# Mutating a nanobody against a Nudix hydrolase domain-containing protein

Target sequence: MQRITNCVYIKDNQALLLQKPRRDWWVAPGGKMEPGESVRDAVIREYREETGIYVKNPEIKGIFTFIIKDGNDVVSEWMMFTFLATEGDGLMLEESPEGILEWQPVEAIQSLDMAEGDRHILEYVVHGQGVIYGTFTYTKDFELLSYRLDPS

Starting nanobody: DVQLVESGGGLVQPGGSLRLSCAASGRTFSNLAMGWFRQAPGKAREFVVAISPKGRTDDAVSLEGRFTISRDNAKNTVYLQINSLRPEDTAVYYCASALFLNPYVPYTESDFDYWGQGTLVTVSS

Predicted starting complex, target first:
């Protein structure tokens, strides 16, 4: 089972987000855990690789299961660990290897194009308290079929 | 099983364009994610572009949108349009298929289940 970390970094009421090329979708920067890493080590490493910024003391905000269905069959499943950070060092990369980095006002996040499950995730990470748990079920084209958020 | 056969490679001039084709047989093509990789001489095989079953695309940032994938489910064929060709685009281009591609991570060779034998594109220097 694949494990993915990402992080919302907020500074001066803006979130640093990444737009994938030829996609309409914005994402929180992150990536795949490597063997032997903790989720905290993975998110710090991935965030620096994609943005140039070393996030400090990232706080876990969400723990999610993603399920991909083809009809009634589950064809893929992974976990995502979403962090919030408000402190960081370093200079933002001029060119991210993963896409275009841009500061977005927190109030504008919900109007950006993204995977629909990410709207729920980002809303809670930015505005919620504590850790949220959830499951998101998608088609193979990443169209949201259902979701459940389990408040802590 | 899925069998993939690429075609359309050849010698082109810098600044030119080329369209590669990949014919698929075996499994239901319309249910597969499809992608293109390339391997320049002496280099590792690298991701170029992918397309979901219903046509959502993703491409490598370093290619600056010069590579466009499309699919024709009626013909069980995926295409790669390559524009503004440069000498560094010289490579063997491989078609590949997968049941699903996770949009949260960069795609690697291990994400794809079936591979074609490749077609050579040479851009004169």
């Amino acid at each position: 089972m694949q494990r993915i970390t990402n992080c919302v970094y907020i500074k001066d009421n803006q979130a640093l987000l990444l737009q994938k090329p030829r996609r309409d979708w914005w994402v929180a920067p992150g990536g795949k855990m490597e063997p032997g890493e903790s989720v905290r080590d993975a998110v710090i490493r991935e965030y620096r690789e994609e943005t140039g910024i070393y996030v400090k003391n990232p706080e876990i905000k969400g723990i999610f299961t993603f399920i991909i269905k083809d009809g009634n069959d589950v064809v893929s499943e992974w976990m995502m660990f979403t962090f919030l950070a408000t402190e960081g060092d370093g200079l933002m990369l001029e060119e991210s290897p993963e896409g275009i980095l841009e500061w977005q006002p927190v109030e504008a996040i919900q109007s950006l194009d993204m995977a629909e499950g990410d709207r729920h995730i980002l809303e809670y990470v930015v505005h919620g308290q504590g850790v949220i748990y959830g499951t998101f079920t998608y088609t193979k084209d990443f169209e949201l079929l259902s979701y459940r958020l389990d408040p802590s | 099983d899925v069998q993939l056969v690429e075609s359309g490679g050849g010698l082109v001039q810098p600044g030119g364009s080329l369209r590669l084709s990949c014919a698929a047989s075996g499994r239901t093509f319309s249910n597969l994610a499809m992608g293109w990789f390339r391997q320049a001489p002496g280099k590792a095989r690298e991701f170029v572009v992918a397309i979901s079953p219903k046509g959502r695309t993703d491409d490598a940032v370093s290619l600056e949108g010069r590579f466009t994938i499309s699919r024709d489910n009626a013909k069980n064929t995926v295409y790669l349009q390559i524009n503004s060709l440069r000498p560094e685009d010289t490579a063997v281009y491989y078609c590949a298929s997968a049941l699903f591609l996770n949009p949260y991570v960069p795609y690697t060779e291990s994400d794809f289940d079936y591979w074609g034998q490749g077609t050579l594109v040479t851009v004169s220097s």

The site on this Nudix protein has a hydrophobic patch (target I4, F66, I68, W78, M80 and F142) bordered by charged residues, including target R22, R23, E98, D118, K140 and D141. The nanobody starts with CDR3 on the patch and CDR2 along the rim.

All structures and binding changes here are computational predictions, not experimental observations. Numbering is sequential along each chain, and residues belong to the nanobody unless marked "target". The parent is the best design so far.

## 1. F100L, P103Y, P106S

With F100L, P103Y and P106S in CDR3, the candidate ranks far worse than the starting design. In that parent, F100 lies against target I68, S76, W78, K140 and F142, P103 meets target F142, and P106 grazes target E98. The candidate cannot be placed reliably, so contacts cannot say which mutation matters.

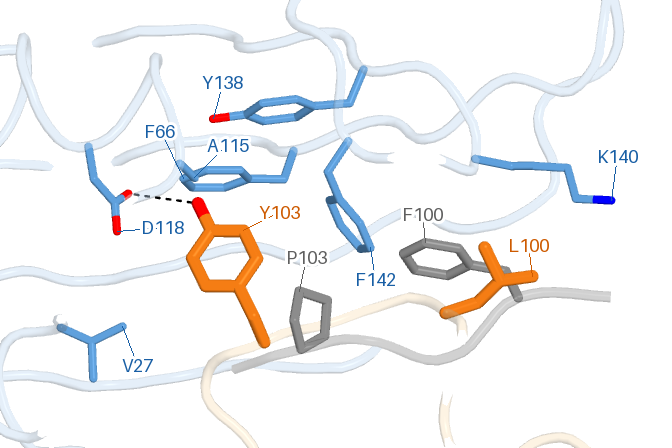
P103Y and F100L near target V27, K140 and F142, with old side chains gray, new ones orange and target residues blue. These views use one predicted model apiece and draw its polar contacts as dashes; the discussion ignores those that don't recur across predictions.

## 2. S52N, R56I, F100W

Combining S52N and R56I in CDR2 with F100W is predicted to diminish binding sharply. Position 52 loses its hydrogen bond to target D141, and position 56 moves from target W25 to target R23. W100 keeps the old packing and adds a hydrogen bond to the target K140 backbone, but its bulk or the CDR2 changes may outweigh that.

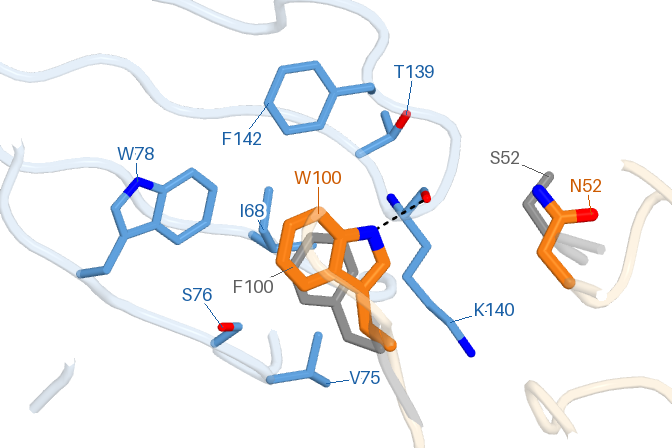
F100W and S52N, shown with target I68, W78, K140 and F142.

## 3. K54A, P106K

K54A in CDR2 plus P106K in CDR3 outperforms the parent in silico, and both carry forward. A54 gives up lysine's salt bridge to target E143, and CDR2 loosens around target D141. Meanwhile, K106 forms a salt bridge with target E98, which proline hardly reached. That charge pair plausibly drives the gain, though neither mutation is tested alone.

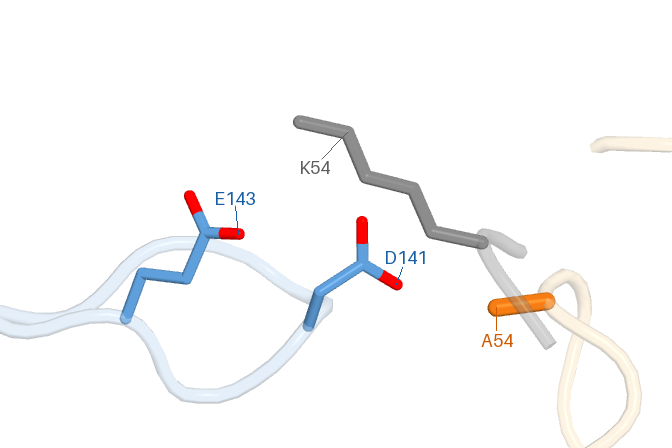
K54A beside target D141 and E143.

## 4. T57V, F100Y, P103L

The modelled interface deteriorates with T57V, F100Y and P103L. In CDR2, V57 loses threonine's light touch on target P21 and R22. Y100 drops the packing against target K140, while L103 reaches target W25 as well as target F142. The whole pose shifts, making blame hard to assign.

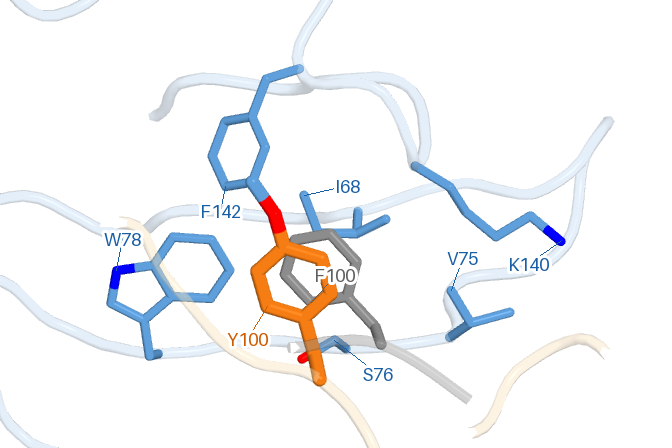
F100Y among target I68, W78, K140 and F142.

## 5. L99F, Y104D, D111Y

This candidate carries L99F, Y104D and D111Y in CDR3 and is expected to be a much weaker binder. No dependable pose emerges. The parent's Y104 nestles among target I4, F66, W78, M80 and F142 and hydrogen-bonds to target D118. Aspartate would put a negative charge in that greasy pocket beside another acid, a likely penalty. D111Y also removes the charge that pairs with target K32.

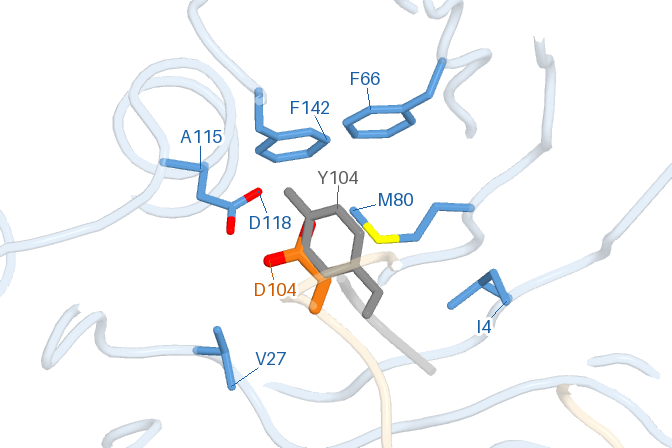
Y104D with target I4, F66, M80 and D118.

## 6. L99T, F100Y

L99T with F100Y ranks about level with the parent, which stays. Position 99 remains at the fringe, near target K140. Y100 keeps most of phenylalanine's packing, apart from target F142. Tyrosine therefore looks tolerable here, without evident benefit.

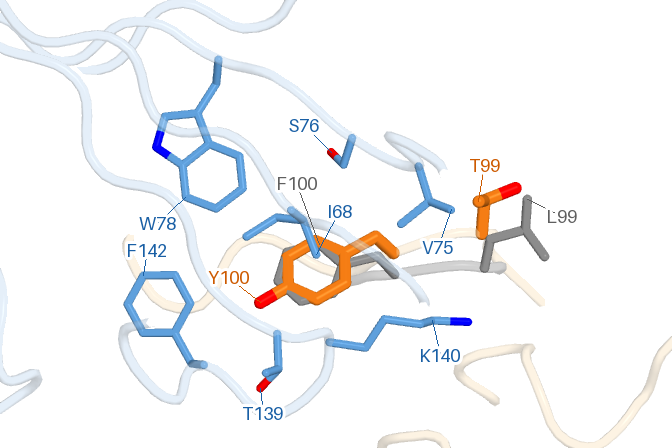
F100Y and L99T near target V75, W78 and K140.

## 7. N31S, T57Y, P103L

Together, N31S, T57Y and P103L are predicted to boost binding, and this becomes the parent. In CDR1, S31 retains the backbone hydrogen bond to target K140, while Y57 now leans on target R22. Where proline met only target F142, leucine also reaches target R23, W25 and V27, suggesting that it fills spare room. P103L also appears in candidate 4, so it does not guarantee a gain.

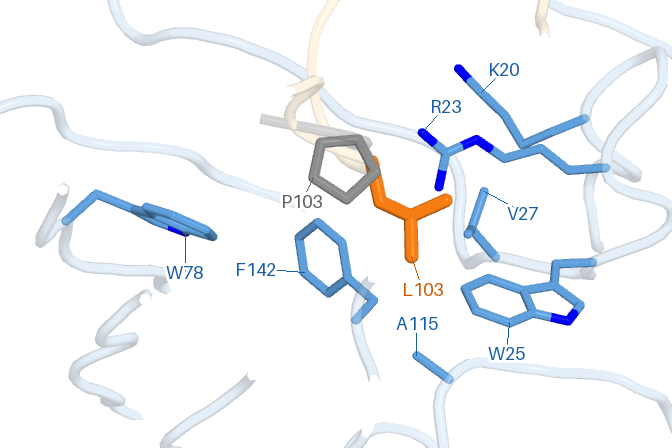
P103L among target R23, W25, V27 and F142.

## 8. D58E, L101I, N102Y

The candidate with D58E, L101I and N102Y underperforms badly in silico. E58 keeps the charge but loses the salt bridge to target R23, and position 101 stays peripheral. Y102 adds packing on target Q2, while Y104 loses target I4 and F66. A large ring at 102 may be nudging the loop out of its seat.

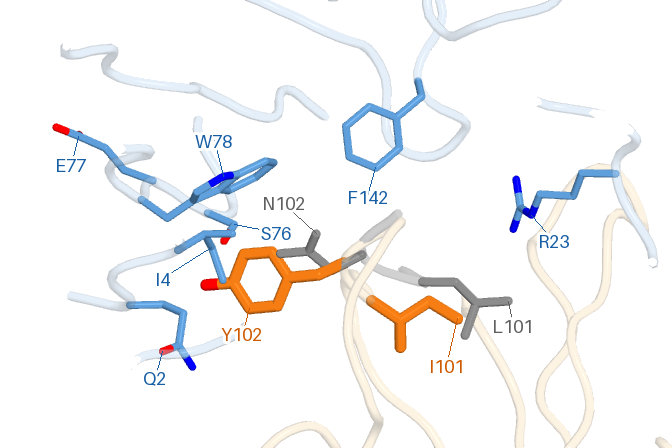
N102Y and L101I with target Q2, W78 and F142.

## 9. P53S, Y104R

With P53S and Y104R, the modelled interface deteriorates greatly. Position 53 in CDR2 makes little contact either way. R104 forms a salt bridge with target D118 but loses tyrosine's packing on target I4, M80 and F142. Complementary charge seems a poor substitute for an aromatic ring in this pocket.

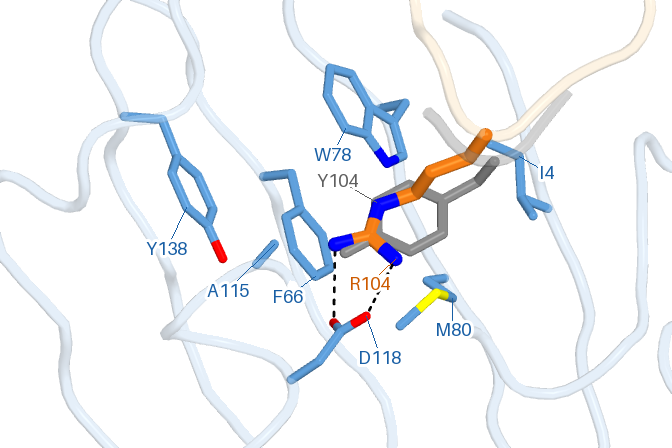
Y104R among target F66, W78, M80 and D118.

## 10. L101F, N102V

L101F paired with N102V ranks far worse. In the parent, L101 only brushes target R23 and F142, and N102 rests on target W78. The candidate's placement is too uncertain for contacts to explain the result, though a larger ring beside a beta-branched residue could distort CDR3.

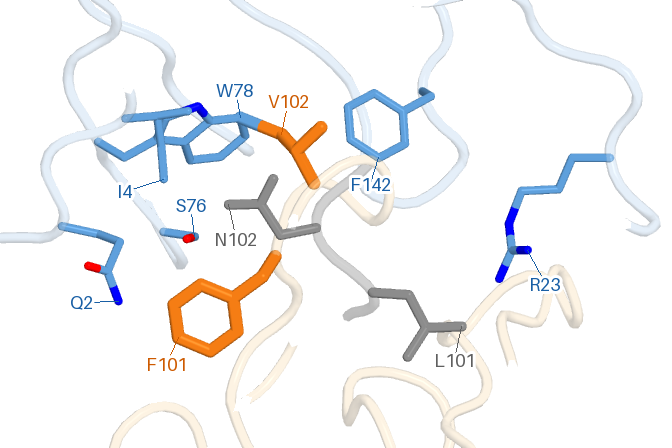
N102V and L101F near target R23, W78 and F142.

## 11. Y57K, L103V

Y57K and L103V yield what is expected to be a weaker binder. K57 scarcely meets target R22 and brings positive charge toward an arginine pair. The shorter V103 holds target W25 and F142 but no longer reaches target R23 or V27, consistent with leucine's length being useful.

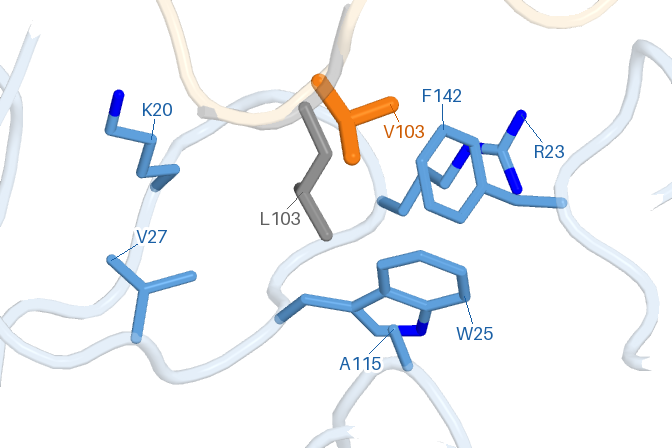
L103V with target R23, W25, V27 and F142.

## 12. D58E, F100G

Predicted binding diminishes steeply with D58E and F100G, and no convincing complex forms in the model. Glycine removes the ring that covers target I68 and W78 and makes the loop more flexible, both plausible costs. D58E, shared with candidate 8, may contribute too.

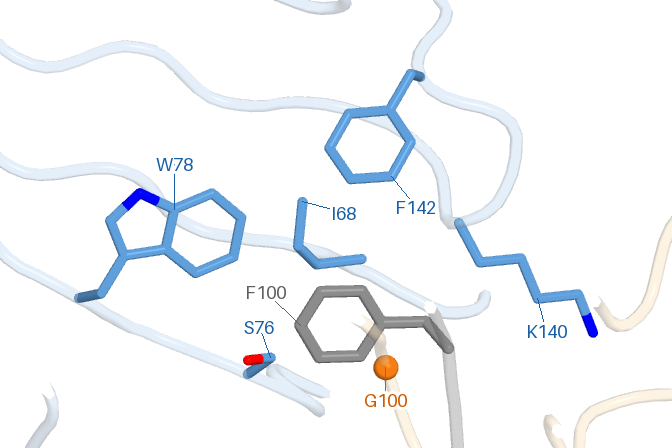
F100G beside target I68, W78 and F142.

## 13. Y57F, F100W, L101I

A candidate bearing Y57F, F100W and L101I ranks far below the parent. F57 still rests on target R22, and W100 again adds a hydrogen bond to the target K140 backbone. I101 drifts out of contact and L103 loses target V27, but such small changes explain the drop poorly. Both F100W and L101I have accompanied large drops before.

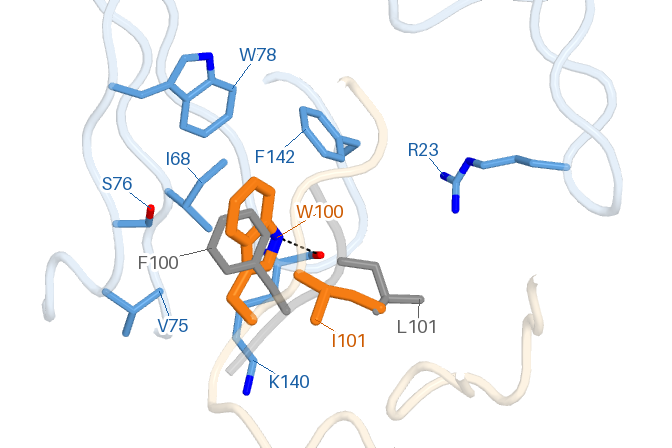
F100W and L101I near target R23, W78 and K140.

## 14. D58R, N102S

D58R with N102S underperforms in silico. Reversing the charge at 58 swaps a salt bridge with target R23 for one with target D24, while the small S102 only skims target W78. Either the new pairing or the thinner packing could be responsible.

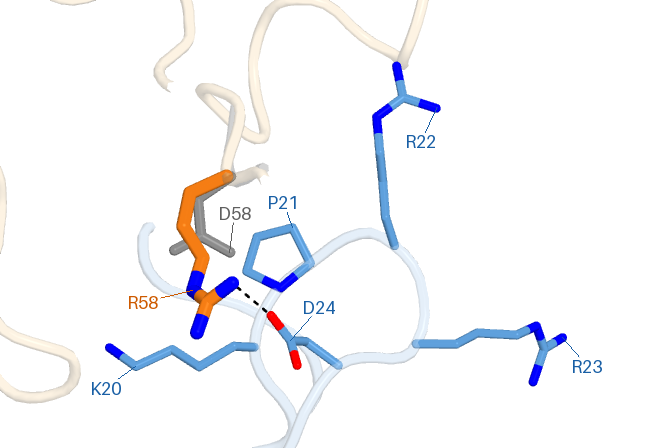
D58R alongside target R22, R23 and D24.

## 15. L32I, F100Y, L101V

Introducing L32I in CDR1 with F100Y and L101V is predicted to weaken binding greatly. The pose is unresolved, and both leucines make only glancing contact in the parent. Since candidate 6 tolerates F100Y, the beta-branched replacements may be disturbing loop shape.

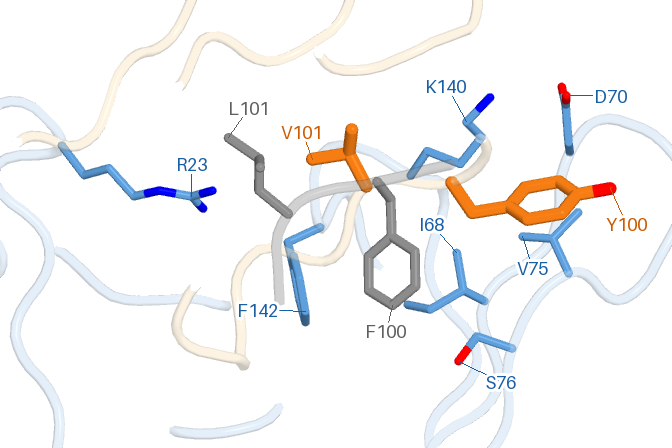
F100Y and L101V laid onto the parent's pose, with target R23, I68, K140 and F142.

## 16. S31D, P53S, Y57T

The modelled interface improves with S31D, P53S and Y57T, and all three are kept. D31 preserves the backbone hydrogen bond to target K140 despite sitting near the like-charged target D70, and S53 stays marginal. T57 gives up tyrosine's packing on target R22, but D58 now packs there and L101 gains a backbone hydrogen bond to that arginine. R56 also forms a salt bridge with target D141, as S52 and A54 lose their hydrogen bonds to it. The gain may come from this rearranged rim.

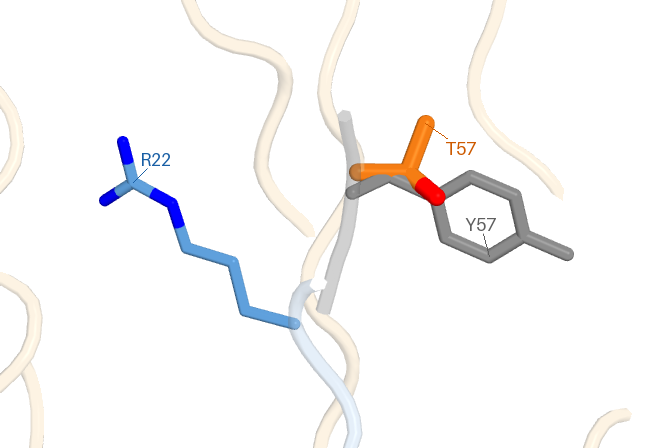
Y57T next to target R22.

## The resulting design and what the target wants

Candidate 16 is the best overall, ranking far better than the start with a confidently predicted interface. Its net mutations are N31D, P53S, K54A, P103L and P106K, with position 57 back at threonine.

Final sequence: DVQLVESGGGLVQPGGSLRLSCAASGRTFSDLAMGWFRQAPGKAREFVVAISSAGRTDDAVSLEGRFTISRDNAKNTVYLQINSLRPEDTAVYYCASALFLNLYVKYTESDFDYWGQGTLVTVSS

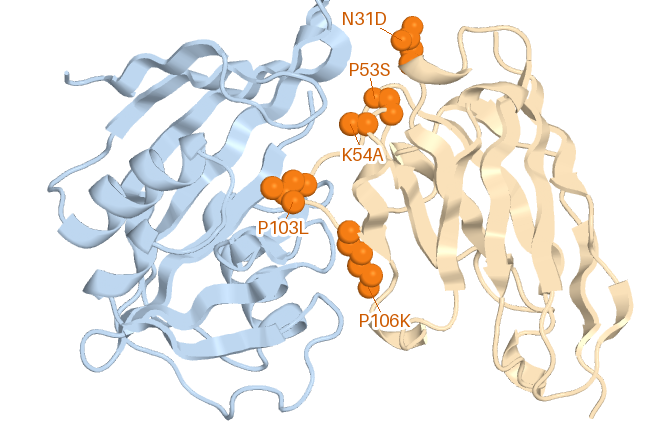
The final complex, with the target pale blue, the nanobody pale orange and side chains that differ from the start as orange spheres.

The predictions favor a hydrophobic CDR3 core, although mutations always come in groups, so individual preferences are inferred. Y104 supplies a ring for the pocket and a hydroxyl for target D118. Position 100 suits a phenylalanine-sized aromatic against target I68 and W78, position 103 a leucine reaching target W25 and F142, and position 102 an asparagine beside target Q2 and W78.

Around that core, they favor complementary charges: K106 with target E98, R56 with target D141, D111 with target K32, and a short acid at 58 beside target R22 and R23. They disfavor candidates with a charge at 104, with glycine, leucine or tryptophan at 100, or with replacements for D58, L101 or N102, even ones that look conservative.